The target is the sulfurtransferase TusD from Buchnera aphidicola.

Target sequence: MKYILTVSGPPYGTQNSNSALLFARALILKKHQLKSIFFYSLGVYNANSMIYPSQDEFNIIKSFIKLSFLHQIKLYICMNSAYQKGILSKEMALKLGFLDGNLSKNFQLTGLSTLAVQIYKCDRFIQF

Starting sequence of the 75-residue minibinder: QSRLERAFSRLLALLPPEERPRVIRGFSDLLATGSEASEAAFLEFLRALSPDNAEEVVERGEEVIDALREARRDQ

Here is the predicted structure of the unmutated complex.
């Protein structure tokens, strides 16, 4: 079955991102097809390349990126939510007068209307 | 960009950014059932979501429903 997951919670302070990661791993183990993970609302903080977790904290962002690379899972981030929360591509950062952006290169900017079409095309849609 | 994507974009544009994810949840519920009752429930959800702009939001929601019906017929 083809799955799409969304994540609306930050990388730490809540369980949204951790639950999504565990579920994503379970889907792969059961040989389901995880097409993409879509980050919006507070979930856009998962795409912040400048987060520095303490040495004893689990690095969930690195885990999403590893999963994406190993299993060809697309990581999407809502452009409007990202920009409103200070997660900027290099292009947007330069446009605003900054020297560089903080958007991880592993995340692709998109919109919620694109998510709606992707949900229509998949078999299961699970929200975290 | 498909008719469904364009219709959804127009609907989202009428809402404050913080309310837009709620429409995704409502649309997911509509897709799960696909009945006339679920379409009516989706429009009532949109009306309650933006009471001050309910007429225009419902009109955009009807366009989303029409685009969805077209996409399903072409399947």
């Amino acid at each position: 079955m083809k799955y799409i997951l969304t994540v609306s919670g930050p990388p730490y302070g809540t369980q949204n991102s951790n639950s999504a990661l565990l579920f994503a791993r379970a889907l792969i183990l059961k040989k389901h097809q995880l097409k993409s993970i879509f980050f919006y609302s507070l979930g856009v903080y998962n795409a912040n390349s400048m987060i520095y977790p303490s040495q004893d904290e689990f690095n969930i962002i690195k885990s999403f990126i590893k999963l994406s690379f190993l299993h060809q899972i697309k990581l999407y981030i809502c452009m409007n939510s990202a920009y409103q929360k200070g997660i900027l591509s290099k292009e947007m950062a330069l446009k605003l007068g900054f020297l560089d952006g903080n958007l991880s290169k592993n995340f692709q900017l998109t919109g919620l209307s694109t998510l709606a079409v992707q949900i229509y095309k998949c078999d299961r849609f699970i929200q975290f | 960009q498909s008719r469904l994507e364009r219709a959804f974009s127009r609907l989202l544009a009428l809402l404050p950014p913080e309310e837009r994810p709620r429409v995704i949840r409502g649309f997911s519920d509509l897709l799960a059932t696909g009945s006339e009752a679920s379409e009516a429930a989706f429009l009532e959800f949109l009306r309650a979501l933006s009471p001050d702009n309910a007429e225009e939001v419902v009109e955009r929601g009807e366009e989303v429903i029409d685009a969805l019906r077209e996409a399903r017929r072409d399947q």

The site on TusD includes a helix running from Leu112 to Tyr120, strand residues Arg124 to Gln127, the loop residue Tyr40, and helical Asn80 and Ser81.

All structures and binding effects here come from computation, not experiment. Each trial mutates the template, meaning the best binder so far.

## Trial 1

The starting binder has no reliable placement on TusD, so its contacts are unknown. What does Pro17→Tyr + Ala71→Val do?

Result: Predicted binding is weaker. These larger side chains in helices 2 and 4 leave the placement uncertain.

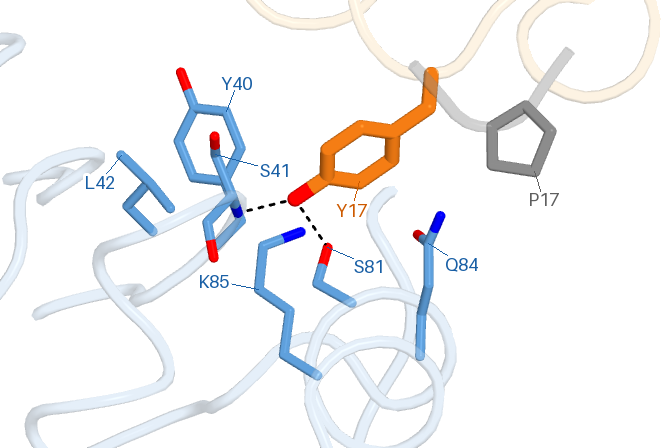
Pro17→Tyr near target Tyr40, Ser81 and Gln84, with the old side chain gray, the new one orange and target residues blue. The close-ups each come from a single predicted structure, whose polar contacts are dashed; the description keeps to bonds found in a majority of the models.

## Trial 2

How does Glu5→Pro + Arg20→Tyr fare, replacing two charged residues with no known partners?

Result: Predicted binding is reduced. Proline may disturb helix 1, but there are no dependable contacts to judge from.

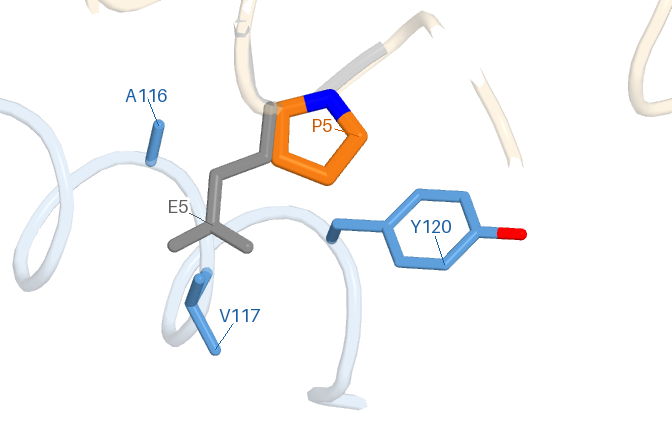
Glu5→Pro near target Ala116, Val117 and Tyr120, with the old binder overlaid on the new pose.

## Trial 3

What follows from Leu12→Val + Pro17→Ala, which shrinks two side chains?

Result: The variant has weaker predicted binding, and no settled interface to explain why.

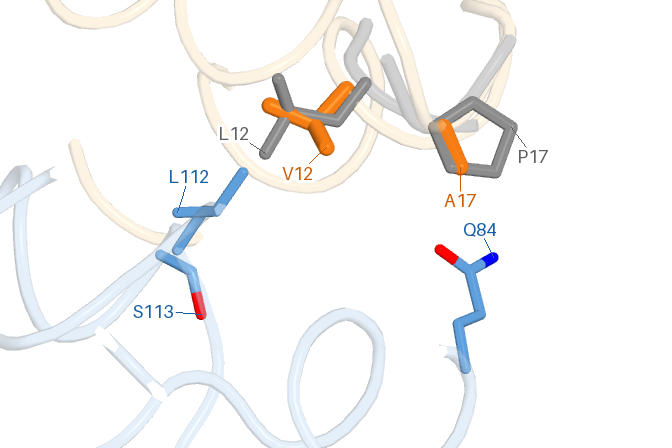
Leu12→Val + Pro17→Ala near target Gln84, Leu112 and Ser113.

## Trial 4

What happens when two leucines go, in Leu4→Gly + Leu31→Lys?

Result: Predicted binding drops. Docking remains unresolved, though lost hydrophobic surface is a possible cause.

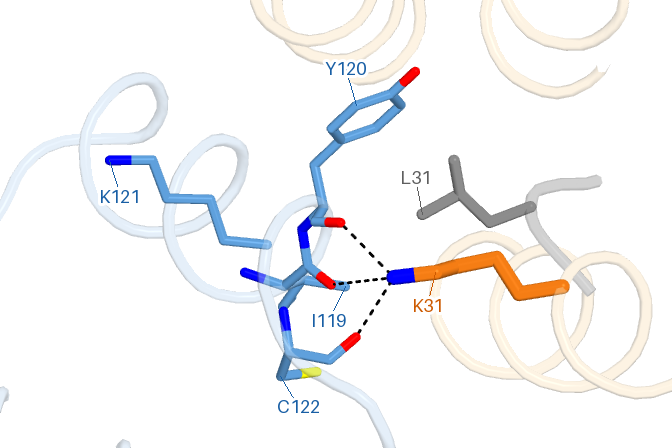
Leu31→Lys near target Ile119, Tyr120 and Lys121.

## Trial 5

Ser9→Ile + Ile24→Asn makes one position hydrophobic and another polar. Which way does the prediction move?

Result: Toward weaker predicted binding, with no trustworthy contacts to interpret.

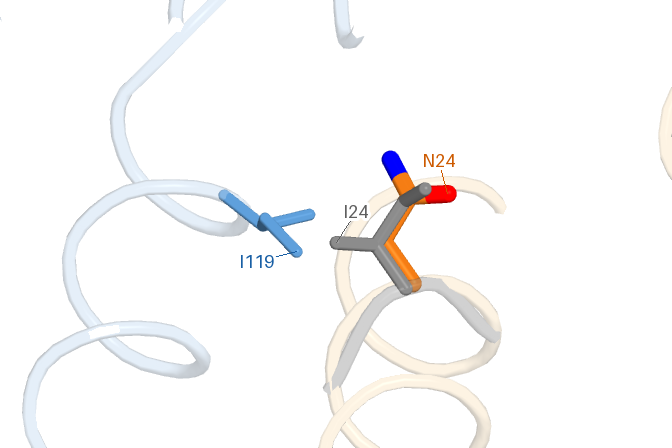
Ile24→Asn near target Ile119, with the old binder overlaid on the new pose.

## Trial 6

What does removing two rings do, in Pro17→Gln + Phe27→Ile?

Result: Predicted binding is reduced and the placement stays unclear. The starting design remains the template.

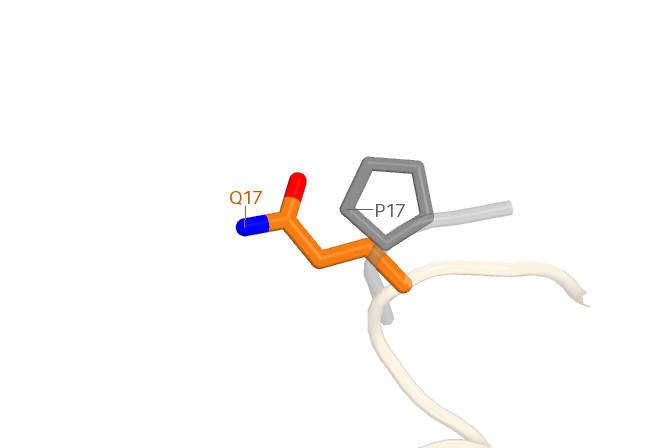
Pro17→Gln, with the old binder overlaid on the new pose and no target residue close enough to draw.

## Trial 7

Leu12→Phe + Ile24→Leu reshapes two hydrophobic side chains. What is the effect?

Result: Predicted binding is far stronger, and this becomes the template. The binder now has a definite position, with Phe12 against target Leu112 and Ser113, and Leu24 among target Leu112, Leu115, Ala116, Ile119 and Phe125. The broad ring and the helix-friendly leucine probably fit this largely nonpolar patch better, though their contributions cannot be separated.

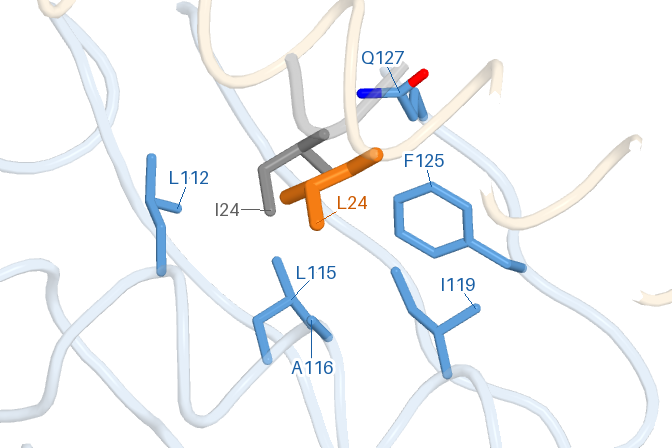
Ile24→Leu among target Leu112, Leu115, Ala116, Ile119 and Phe125.

## Trial 8

Binder Arg25 grazes target Phe125 and Gln127, while Leu68 rests on target Tyr120. What does Arg25→Lys + Leu68→Ala do?

Result: Predicted binding is much weaker, and the binder no longer docks reliably. Lysine keeps the charge, so alanine's shorter reach toward target Tyr120 is a plausible cause, but either mutation could matter.

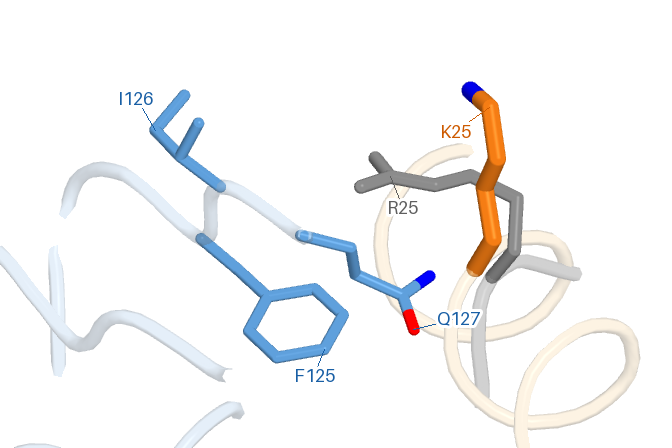
Arg25→Lys beside target Phe125, Ile126 and Gln127.

## Trial 9

Binder Leu24 sits in the hydrophobic patch around target Leu115, and Arg25 brushes the target strand. How does Leu24→Trp + Arg25→Ile fare?

Result: Predicted binding falls sharply, leaving no clear placement. Tryptophan may be too bulky for the patch, and isoleucine offers target Gln127 no polar side chain.

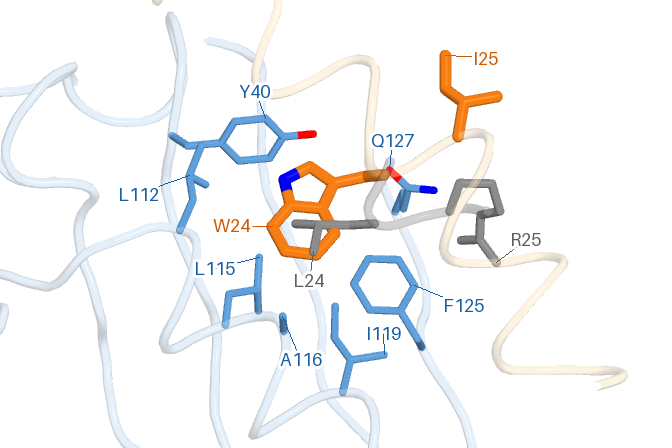
Leu24→Trp + Arg25→Ile near target Leu115, Ile119, Phe125 and Gln127.

## Trial 10

Binder Phe12 covers target Leu112 and Ser113, and Arg72 just reaches target Tyr120. What about Phe12→Leu + Arg72→Trp?

Result: Predicted binding is greatly reduced and the docking becomes uncertain. Returning to leucine may sacrifice the ring's packing, although the added tryptophan could also interfere.

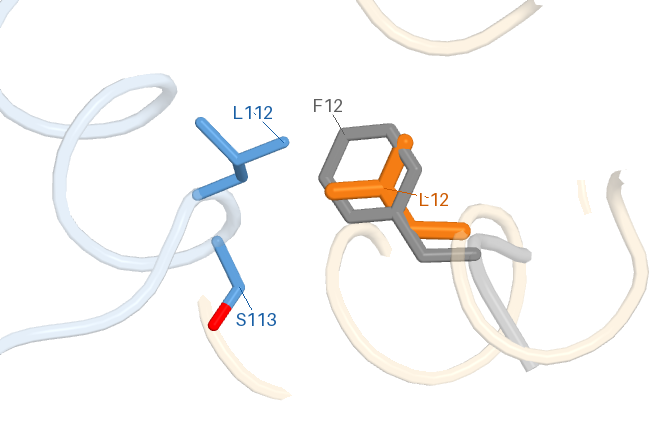
Phe12→Leu near target Leu112 and Ser113, with the variant overlaid on the template's pose.

## Trial 11

Binder Glu5 hydrogen-bonds to target Thr114 and lies against target Ser113 and Val117, while Leu24 fills the hydrophobic patch. What does Glu5→Gln + Leu24→Ala do?

Result: Far weaker predicted binding follows, without a dependable interface. Alanine probably underfills the patch, and removing the charge at position 5 may add to the loss.

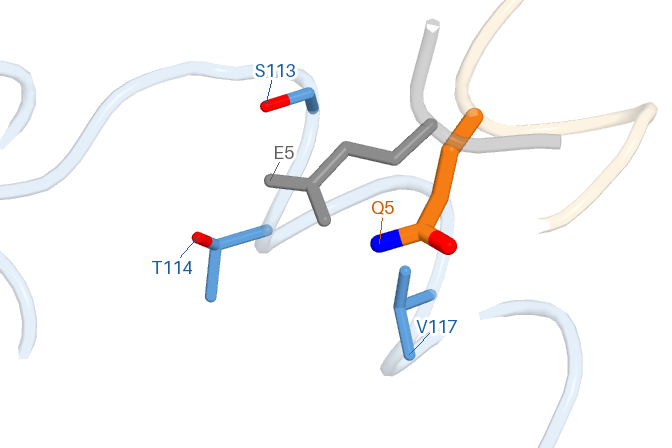
Glu5→Gln beside target Ser113, Thr114 and Val117.

## Trial 12

Binder Glu5 bonds to target Thr114, and Leu31 leans on target Ile119 and Tyr120. What if Glu5→Asp + Leu31→Val shortens both?

Result: Predicted binding is much weaker, and contacts can no longer be assigned. Each residue keeps its chemical class, which suggests that reach or helix preference matters.

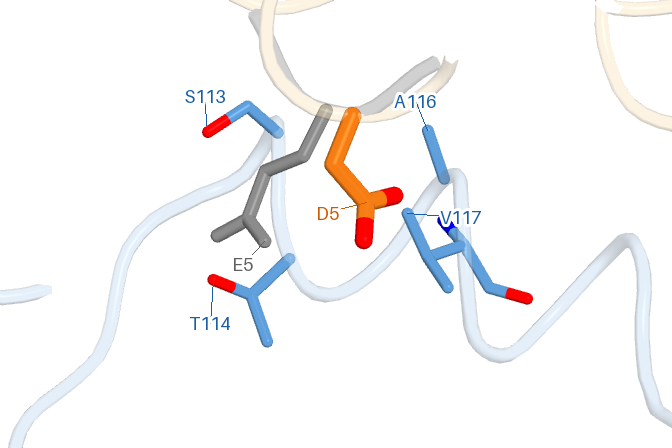
Glu5→Asp near target Ser113, Thr114 and Val117, with the variant overlaid on the template's pose.

## Trial 13

Binder Phe12 meets target Leu112 and Ser113, and Pro21 meets target Tyr40. How does Phe12→Ser + Pro21→Val perform?

Result: Predicted binding is greatly reduced, with no convincing placement. Small, polar serine probably cannot replace the ring's surface, and valine's share is unknown.

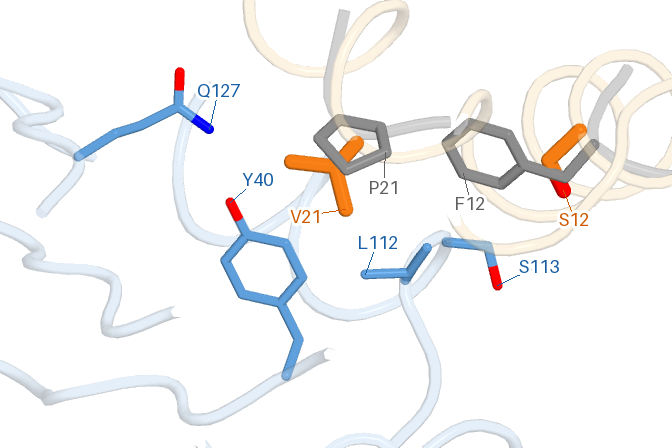
Phe12→Ser + Pro21→Val near target Tyr40, Leu112 and Ser113.

## Trial 14

Binder Glu5 engages target Ser113, Thr114 and Val117, while Phe27 lies against target Tyr120. What comes of Glu5→His + Phe27→Val?

Result: Predicted binding is far weaker, and the binder's position is in doubt. The pair may cost both a hydrogen bond and an aromatic contact.

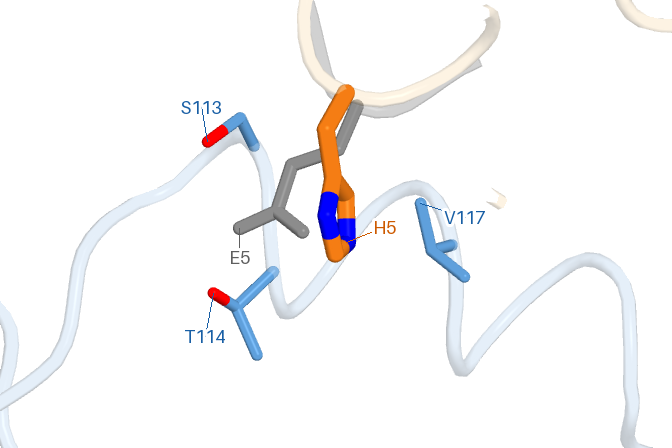
Glu5→His beside target Ser113, Thr114 and Val117.

## Trial 15

With binder Glu5 bonded to target Thr114 and Arg25 skimming target Phe125 and Gln127, what does Glu5→Asp + Arg25→Ser do?

Result: Predicted binding is weaker, though the binder stays docked. Asp5 hydrogen-bonds to target Ser113 and Thr114, and Ser25 to target Gln127, but Leu24 loses target Leu112. The new bonds apparently do not repay the lost packing. Since Asp5 permits docking here, Val31 may have contributed to the larger drop in trial 12.

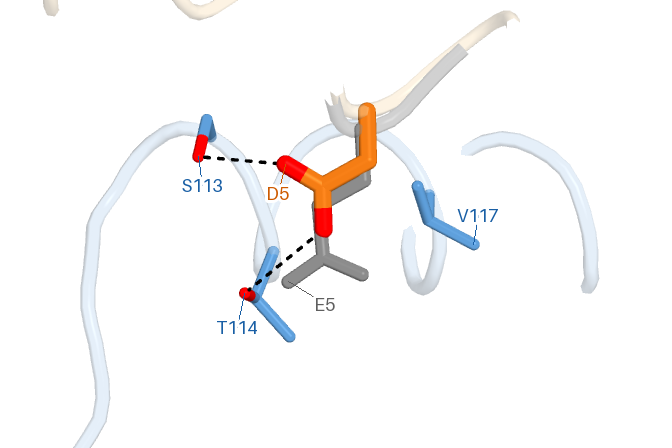
Glu5→Asp beside target Ser113, Thr114 and Val117.

## Trial 16

Binder Ser9 hydrogen-bonds to target Ser113, and Pro17 has no consistent partner. What is the effect of Ser9→Asp + Pro17→Glu?

Result: Predicted binding is improved, and both mutations join the template. Asp9 keeps the bond to target Ser113, while Glu17 lightly contacts target Asn80 and Ser81. Carboxylates may suit these hydrogen-bond donors, but neither mutation is tested alone.

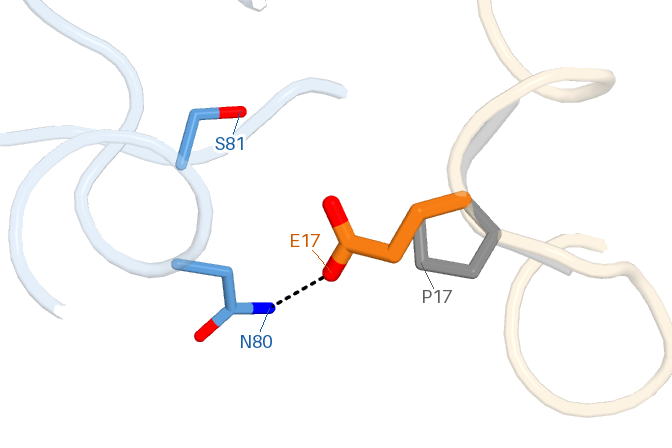
Pro17→Glu near target Asn80 and Ser81.

## Trial 17

Binder Phe12 still covers target Leu112 and Ser113. Arg25 now rests on target Phe125, hydrogen-bonding to its backbone and to target Gln127. How does Phe12→Thr + Arg25→Lys fare?

Result: Predicted binding is much weaker. Thr12 only grazes target Leu112, and Lys25 only target Gln127. Binder Leu4 also loses target Val117 and Tyr120, and Glu5 its packing against target Thr114. New contacts, including a salt bridge from Glu17 to target Lys85, seem unable to replace the lost packing and arginine's hydrogen bonds.

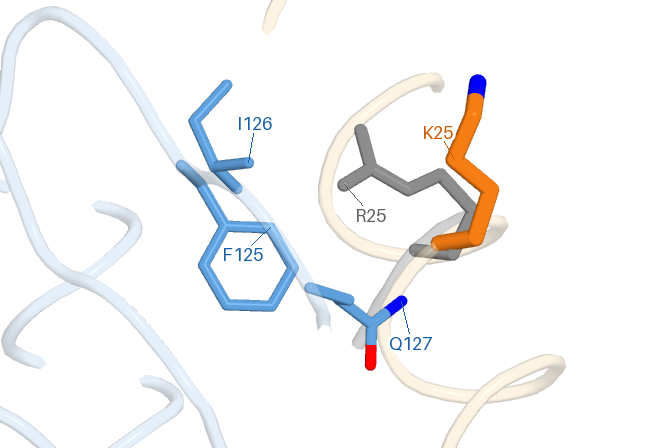
Arg25→Lys beside target Phe125, Ile126 and Gln127.

## Trial 18

Binder Pro21 touches target Tyr40, and Ala32 makes no lasting contact. What does Pro21→Met + Ala32→Arg do?

Result: Predicted binding is stronger, and both mutations are kept. Met21 reaches target Leu115 as well as Tyr40, and binder Ser28 settles against target Phe125. Arg32 lies near target Arg124, a potentially repulsive pairing. Methionine's longer hydrophobic reach is therefore a plausible explanation, though it is not isolated.

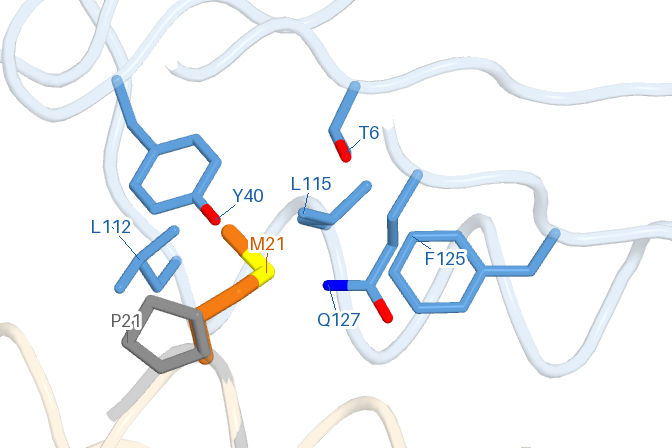
Pro21→Met near target Tyr40, Leu112, Leu115 and Phe125.

## The final design

The best design comes from trial 18, with far stronger predicted binding than the start and a confidently modelled interface. It carries Ser9→Asp + Leu12→Phe + Pro17→Glu + Pro21→Met + Ile24→Leu + Ala32→Arg.

Final sequence: QSRLERAFDRLFALLPEEERMRVLRGFSDLLRTGSEASEAAFLEFLRALSPDNAEEVVERGEEVIDALREARRDQ

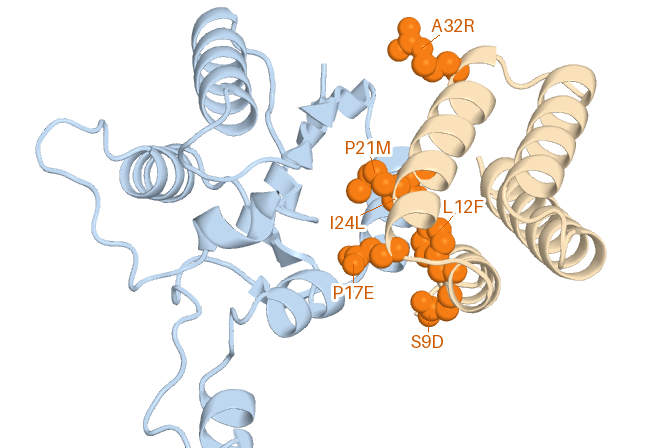
The final complex, with the target pale blue, the binder pale orange and side chains that differ from the start as orange spheres.

## What TusD wants from a binder

The predictions favor a well-fitted hydrophobic center, with leucine at binder position 24, an aromatic ring at 12 and a long nonpolar side chain at 21. Together these cover target Tyr40, Leu112, Leu115, Ala116 and Ile119. Binder Leu4, Phe27, Leu31, Leu68 and Ala71 extend the packing around target Tyr120.

At the edges, the favored design uses hydrogen bonds. Acidic binder residues 5, 9 and 17 pair with target Thr114, Ser113 and Ser81 respectively, and binder Arg25 bonds to target Gln127 and the backbone of target Phe125.

Because mutations come in pairs, each positional preference is an inference. Within that limit, the predictions argue against shrinking binder positions 12, 27, 31 or 68, making 24 much larger or smaller, replacing Glu5 or Arg25, and trading central packing for extra polar contacts.